The target was an FHA domain-containing protein from Bifidobacterium, possibly just one domain of it.

Target sequence: MPSTLVLGRKPAPQRLQDMVLTVPDHTGTVSRSHARIEITEDGLWITDLGSTNGTRVIDAEGKENVLRPGRRFEVLGKSRIFLGDVECSIIMSIHGRARL

Starting nanobody, numbered sequentially along the chain: QVQLVESGGGLVQAGGSLRLSCTASGRNLNLYAFAWFRQAPGKEREFLATVVWAVGFAYYMDSVKGRFTISRDKGKNTVYLQMDSLKPEDTAVYYCTAQPLSNPSLEYWGQGTQVTVSS

A model of the two together, with the target as the first chain:
Amino acid sequence: MPSTLVLGRKPAPQRLQDMVLTVPDHTGTVSRSHARIEITEDGLWITDLGSTNGTRVIDAEGKENVLRPGRRFEVLGKSRIFLGDVECSIIMSIHGRARL
Amino acid sequence: QVQLVESGGGLVQAGGSLRLSCTASGRNLNLYAFAWFRQAPGKEREFLATVVWAVGFAYYMDSVKGRFTISRDKGKNTVYLQMDSLKPEDTAVYYCTAQPLSNPSLEYWGQGTQVTVSS
Repeated sequence: MPSTLVLGRKPAPQRLQDMVLTVPDHTGTVSRSHARIEITEDGLWITDLGSTNGTRVIDAEGKENVLRPGRRFEVLGKSRIFLGDVECSIIMSIHGRARL
Repeated sequence: QVQLVESGGGLVQAGGSLRLSCTASGRNLNLYAFAWFRQAPGKEREFLATVVWAVGFAYYMDSVKGRFTISRDKGKNTVYLQMDSLKPEDTAVYYCTAQPLSNPSLEYWGQGTQVTVSS
């Protein structure tokens, strides 16, 4: 079961068991391997992988968090995620009990 | 190996709503991303939205963002496309697809469901 998912316009695995998801990028702002989503027993996490245009997470309360490259950020509730200028969303329905 | 069956298409007036369903059968859906495409007569297939089954990560094309919502119900093995504020230009055959995250070159397609939006 995948526990790690690399997002980008042409993503590559960063670790042995990484899975990948291509994000179509009509803006030209998404890096090849832009961010990583991790599903752990402790939570759901996102890490910016040193992207050119950065990763932002807007939580359910509307607070904007600009991610520092390489640092895990916990995703709580419904969140909006910006990979550069491309908006995505994530639904935390599998927190703590994920079965990939 | 995933089999996909779409339903919920039909005729609707402009400004109306429809919810499309895509029932998936196969093992370990957590290893898949699901997507909706559409194809109007004489046009190329158009990607609309995707959702990763396991975590609910979703992405939308600008043409439908704000009007369409992709979701899934793990208990019913079903992916949905909620379509609101429908326009005549949304008239098309809508297809559900599934793509393994470990081998994205493989794609499974449903047979499609027709949506017709009248003015």

All structures and effects on binding described here came from computed models of the complex, not from measurements.

## Design 1: S102L

Binder S102, in CDR3, lay against target M19. Changing it to leucine improved predicted binding, and this design became the current lead. L102 kept the M19 contact and reached target Q17, while binder P104 settled against target V20. The larger, nonpolar side chain probably covered more of this stretch of the target.

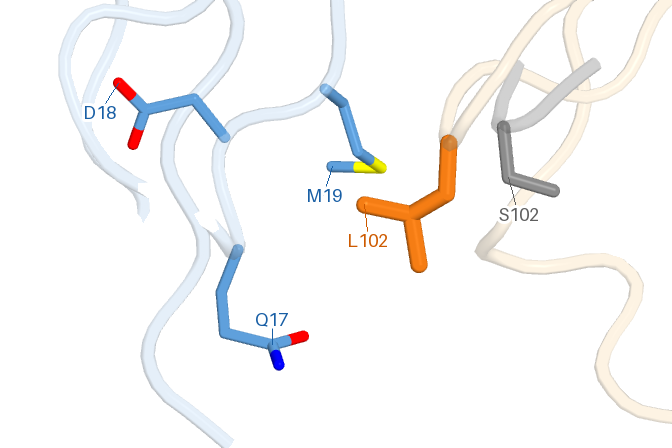
S102L beside target Q17, D18 and M19, with the old side chain in gray, the new one in orange and target residues in blue. Only one of the repeated predictions is pictured each time, with dashes for its possible hydrogen bonds; some don't hold up in repeat predictions, and the text doesn't count them.

## Design 2: G56Y, F57W, L101I

In CDR2, G56 made a backbone hydrogen bond with target I91, and F57 sat among target L7, L21, I37, I81, C88 and I90. In CDR3, L101 touched target L5, M19 and L21 and bonded to the V20 backbone. Mutating all three was predicted to be very harmful. No reliable complex emerged. Tryptophan may have been too large for the site around F57, but the mutations could not be separated.

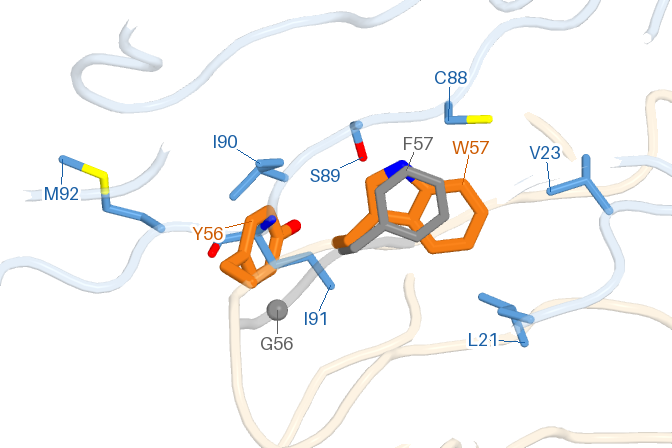
F57W and G56Y, laid onto the lead's pose, near target L21, C88, I90 and I91.

## Design 3: A58T

Binder A58, in CDR2, formed a backbone hydrogen bond with S89 on a target strand. With threonine there, predicted binding was essentially unchanged, and the current lead stayed. The bond survived, as suited an interaction that needs no particular side chain. Contacts from binder F57 to target I81 and from binder L102 to target Q17 dropped out at no evident cost.

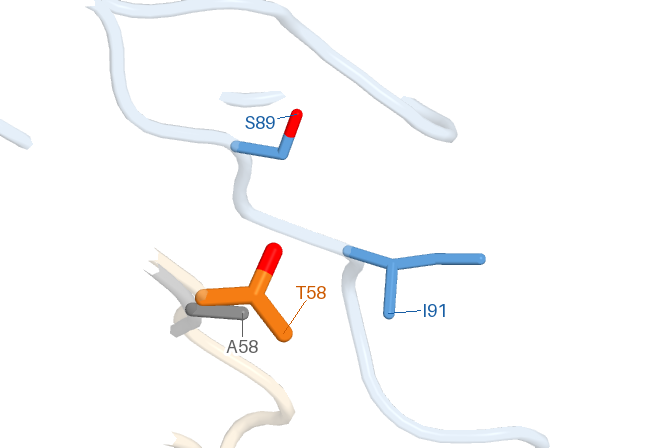
A58T with target S89 and I91.

## Design 4: Y59F

The CDR2 residue Y59 rested on target V23, P24, V86 and C88. Removing its hydroxyl was predicted to impair binding, so the mutation was dropped. F59 traded target V86 for L21, and binder V52, V55 and F57 lost contact with target L5, L44 and I81, respectively. Like charges also drew close: binder D62 to target E87, and binder K65 to target R80. The cost may have come from this wider shift more than from the hydroxyl itself.

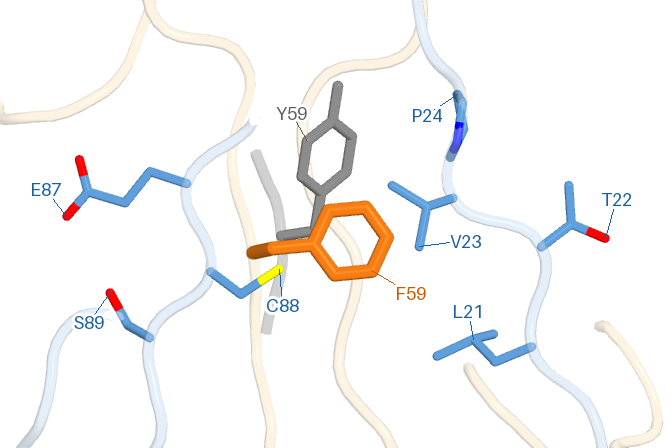
Y59F with target L21, V23, P24 and C88.

## Design 5: P104Y

Binder P104, in CDR3, leaned on target V20. Tyrosine in its place sharply reduced predicted binding. The model could not dock the variant with confidence, leaving no contacts to explain the loss. Proline may have held the loop in shape, or the bulky ring may have lacked room.

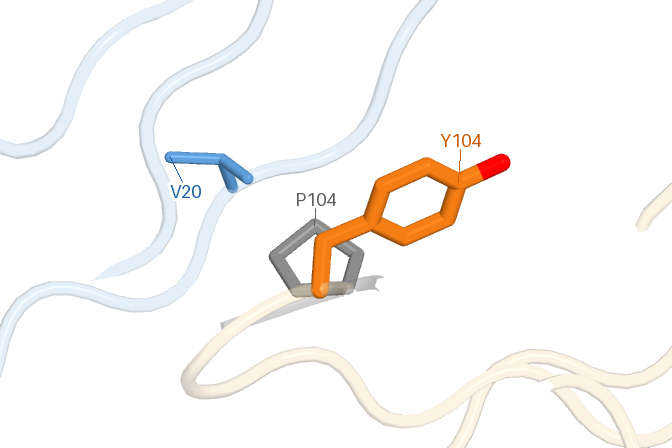
P104Y next to target V20.

## Design 6: Y59K

Here lysine replaced binder Y59, whose ring covered target V23, P24, V86 and C88. The mutation was predicted to be highly harmful, and no dependable binding mode was found. A flexible, charged side chain was probably a poor substitute for a flat ring on this nonpolar patch.

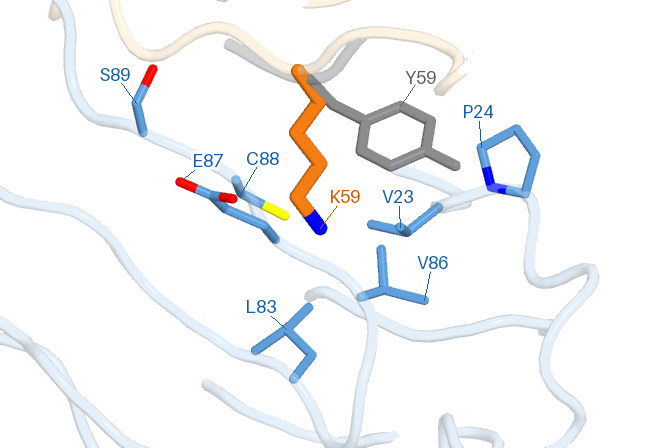
Y59K, laid onto the lead's pose, near target V23, P24, V86 and C88.

## Design 7: A54L

Binder A54, in CDR2, only grazed target I39. Leucine was predicted to be helpful, and the design, now carrying S102L and A54L, became the current lead. L54 made full contact with I39, although binder V55 lost target L44. The longer side chain likely bridged a hydrophobic gap that alanine had left open.

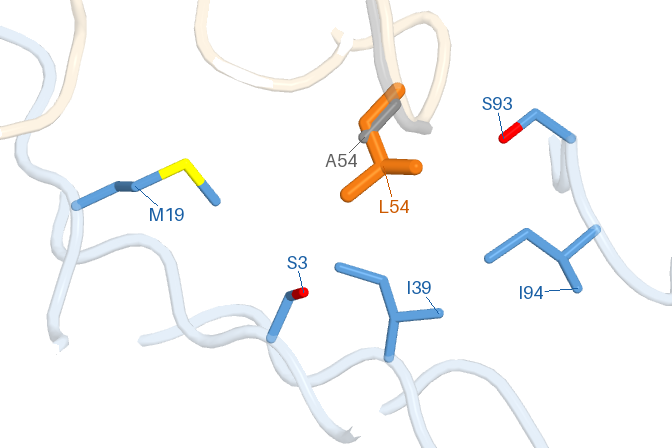
A54L with target S3, M19 and I39.

## Design 8: L31F, F57Y, Y59L

Binder L31, in CDR1, just brushed target M19. Binder F57 nestled among target L7, L21, I37, C88 and I90, and binder Y59 lay over target V23, P24 and C88. Together, the three mutations greatly reduced predicted binding, and the nanobody could not be placed reliably. Altering both CDR2 aromatics was a plausible cause, though this design isolated neither.

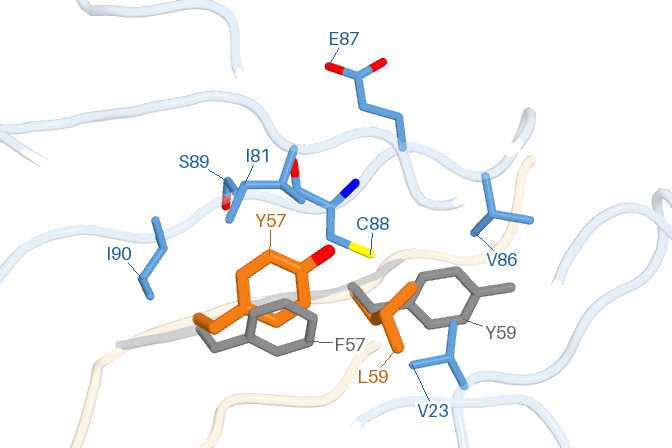
F57Y and Y59L, laid onto the lead's pose, near target V23, I81, C88 and I90.

## Design 9: V55Q

The CDR2 residue V55 touched target I39 and I90. Glutamine was predicted to impair binding severely, and the modelled complex was too uncertain to read. A polar amide between two isoleucines would probably have given up its hydrogen bonds to water without finding new partners.

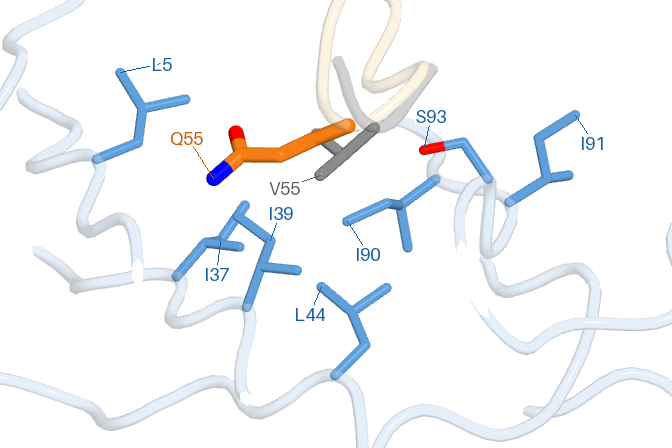
V55Q, laid onto the lead's pose, near target I39, L44 and I90.

## Design 10: L31M, A58N, L101P

Binder L31 had only marginal contact with target M19, and binder A58 bonded to the target S89 backbone. Binder L101 touched target L5, M19 and L21 and bonded to the V20 backbone. Predicted binding was much reduced by this combination.

Several contacts were nevertheless gained. M31 reached target S3, M19 and I39, N58 added a hydrogen bond to target S89, and binder G56 bonded to the target I91 backbone. P101, however, kept only M19. Proline has no backbone NH to donate, so the lost V20 bond and thinner packing were a likely, though unisolated, explanation.

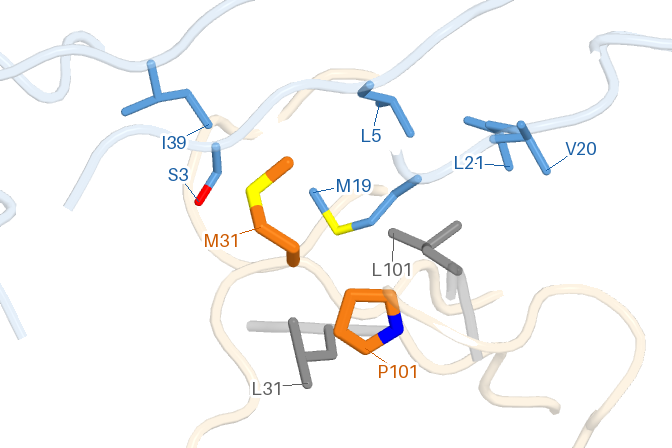
L101P and L31M with target S3, L5, M19, V20, L21 and I39.

## Design 11: F57Y

This design added only a hydroxyl to binder F57, in the pocket lined by target L7, L21, I37, C88 and I90. It was predicted to be very harmful, yielding no trustworthy complex. The pocket probably offered the hydroxyl neither space nor a polar partner. This mutation alone could have accounted for the result of design 8.

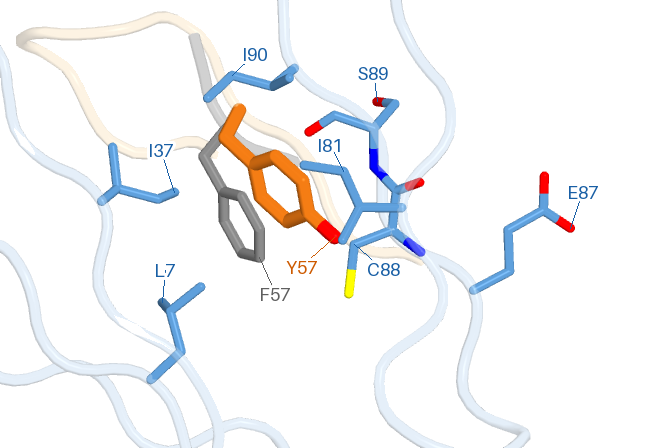
F57Y, laid onto the lead's pose, near target L7, I37, C88 and I90.

## Design 12: F57L

Leucine was next to replace binder F57 among target L7, L21, I37, C88 and I90. Predicted binding was reduced, though less than with tyrosine. L57 retained just C88 and I90, and binder V55 lost target I90. Leucine matched the pocket's nonpolar character but seemed too small to fill it.

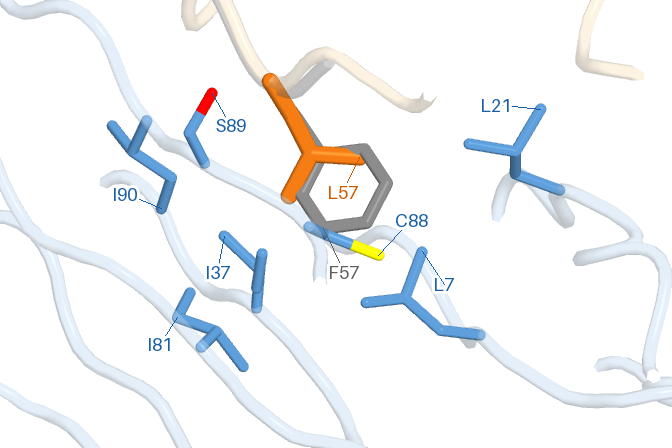
F57L with target L7, L21, I37, C88 and I90.

## Design 13: G56D, A58T, P100D

In the current lead, G56 only skimmed target S89, I90 and I91, and A58 bonded to the target S89 backbone. P100, in CDR3, had no persistent target contact. This combination was predicted to improve binding greatly, and all three mutations were carried into the new lead.

D56 lay against target I91 and made a backbone hydrogen bond with it, T58 kept the S89 bond, and D100 still had no stable contact. Binder V55 regained target L44, while binder L101 lost target L5. Firmer pairing between CDR2 and the target strand may have driven the gain. A58T alone had been neutral in an earlier lead, but no design separated G56D from P100D.

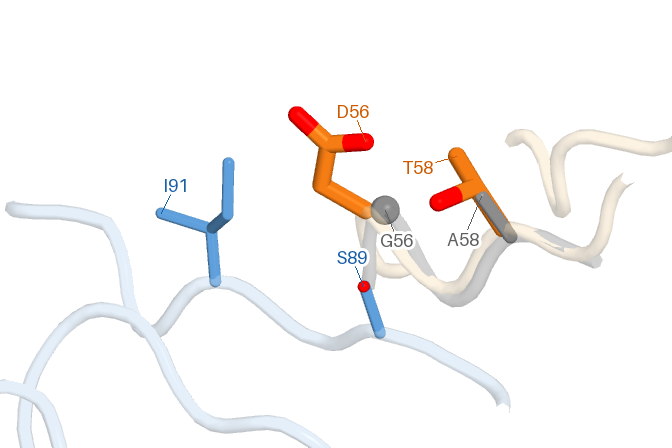
G56D and A58T with target S89 and I91.

## Design 14: F57L, T58N, L101F

Binder F57 filled the pocket of target L7, L21, I37, C88 and I90, and binder T58 bonded to the target S89 backbone. Binder L101 touched target M19 and L21 and bonded to the V20 backbone. The three mutations were predicted to impair binding strongly.

N58 and F101 preserved the backbone bonds, F101 added target L5, and binder Q99 bonded to the target T22 backbone. However, L57 lost target L21 and C88, binder V55 lost target L44 and I90, and binder Y59 lost its hydrogen bond to the target P24 backbone. CDR2 appeared to have loosened, consistent with F57L alone, though the other mutations may have contributed.

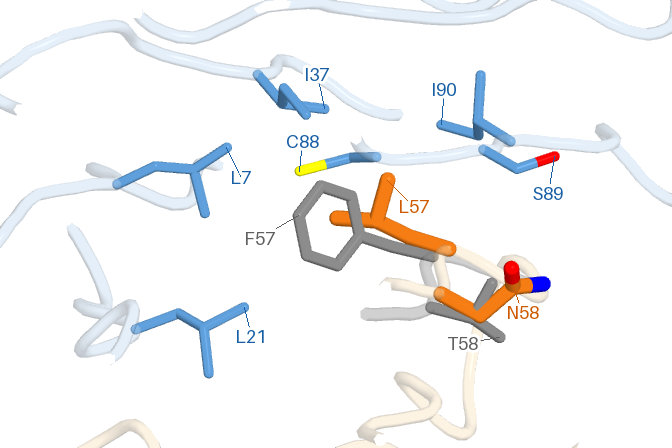
F57L and T58N with target L7, L21, I37, C88, S89 and I90.

## Design 15: V55D

Binder V55 now sat against target I39, L44 and I90. Aspartate there caused a large reduction in predicted binding, with no credible docked structure. As with glutamine, the likely problem was a polar group in a hydrophobic site, here with the added cost of burying a charge.

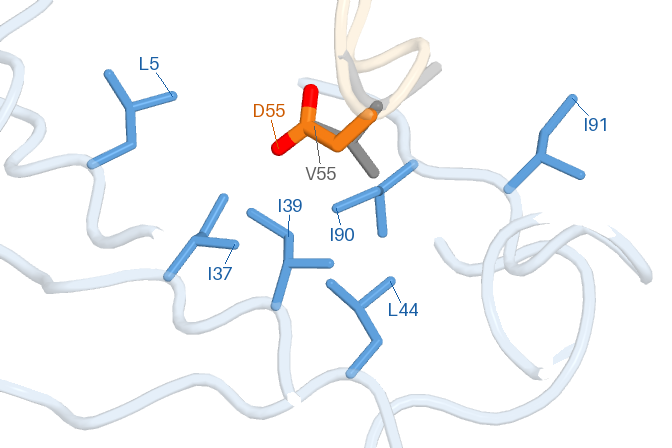
V55D, laid onto the lead's pose, near target I39, L44 and I90.

## Design 16: Y59F

Y59F was tried again in the current lead, where Y59 covered target V23, P24, V86 and C88 and hydrogen-bonded to the P24 backbone. This time it was predicted to be harmless, but it brought no gain and was not kept. F59 lost the hydrogen bond and V86 while holding the rest. The wider shifts of design 4 did not recur, suggesting that the ring mattered most and that the hydroxyl's value depended on the surrounding sequence.

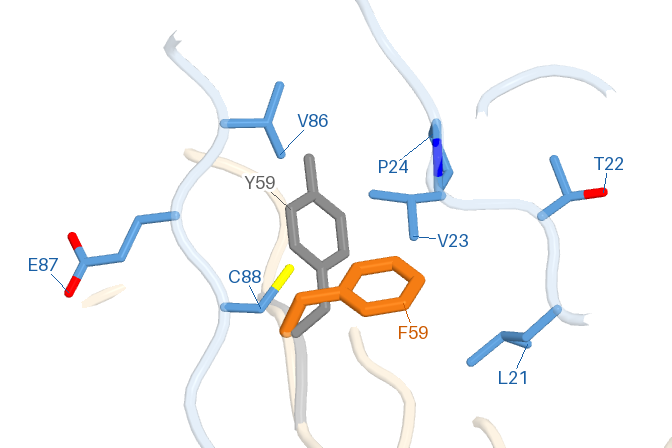
Y59F with target V23, P24, V86 and C88.

## Design 17: L102Q

Binder L102 rested against target Q17 and M19. Glutamine left predicted binding about the same, and leucine was retained. Q102 kept the M19 contact and hydrogen-bonded to the target Q17 backbone. Since serine had fallen short of Q17, reach probably mattered more here than hydrophobicity.

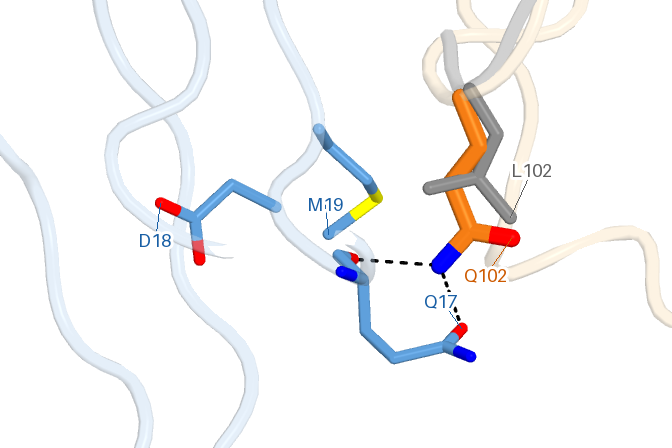
L102Q with target Q17, D18 and M19.

## Final design and target preferences

Design 13 was the best overall, carrying A54L, G56D, A58T, P100D and S102L. Its modelled interface was confident, and its predicted binding was greatly improved over the start.

Final sequence: QVQLVESGGGLVQAGGSLRLSCTASGRNLNLYAFAWFRQAPGKEREFLATVVWLVDFTYYMDSVKGRFTISRDKGKNTVYLQMDSLKPEDTAVYYCTAQDLLNPSLEYWGQGTQVTVSS

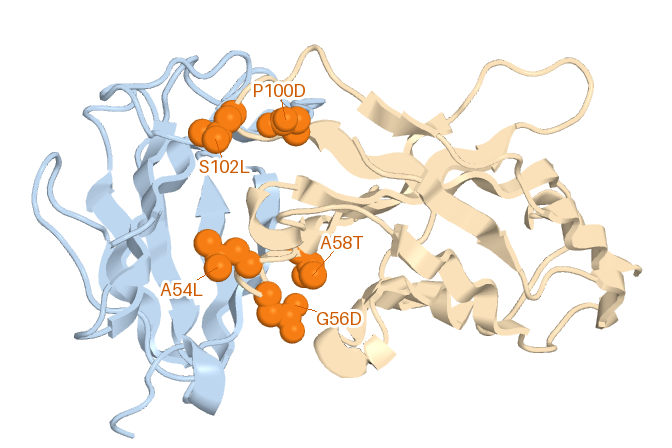
The final complex, with the target in pale blue, the binder in pale orange and the side chains that differ from the start as orange spheres.

The predictions favored a hydrophobic CDR2 anchored to the target's S89–I91 strand by backbone bonds from binder positions 56 and 58. The best design had D56 and T58 there, with D100 in CDR3, although their individual shares of the gain were unresolved. Phenylalanine suited binder position 57 best, filling the pocket of target L7, L21, I37, C88 and I90. The models also preferred leucine at binder 54 against target I39, valine at 55 against target I39, L44 and I90, and an aromatic ring at 59 over target V23 and P24, with tyrosine the safer choice.

In CDR3, they favored L101 with its backbone bond to target V20, P104 against the same residue, and a side chain at 102, leucine or glutamine, long enough to span target Q17 and M19. Framework contacts completed the modelled interface but were not varied: binder F47 with target P24, binder D62 with target H26, and a salt bridge from binder K65 to target E87.

On the binder, the predictions argued against polar or charged residues at 55, tyrosine or leucine at 57, lysine at 59 and tyrosine at 104. Tryptophan at 57 and proline at 101 were also suspect, though each was tested only alongside other mutations.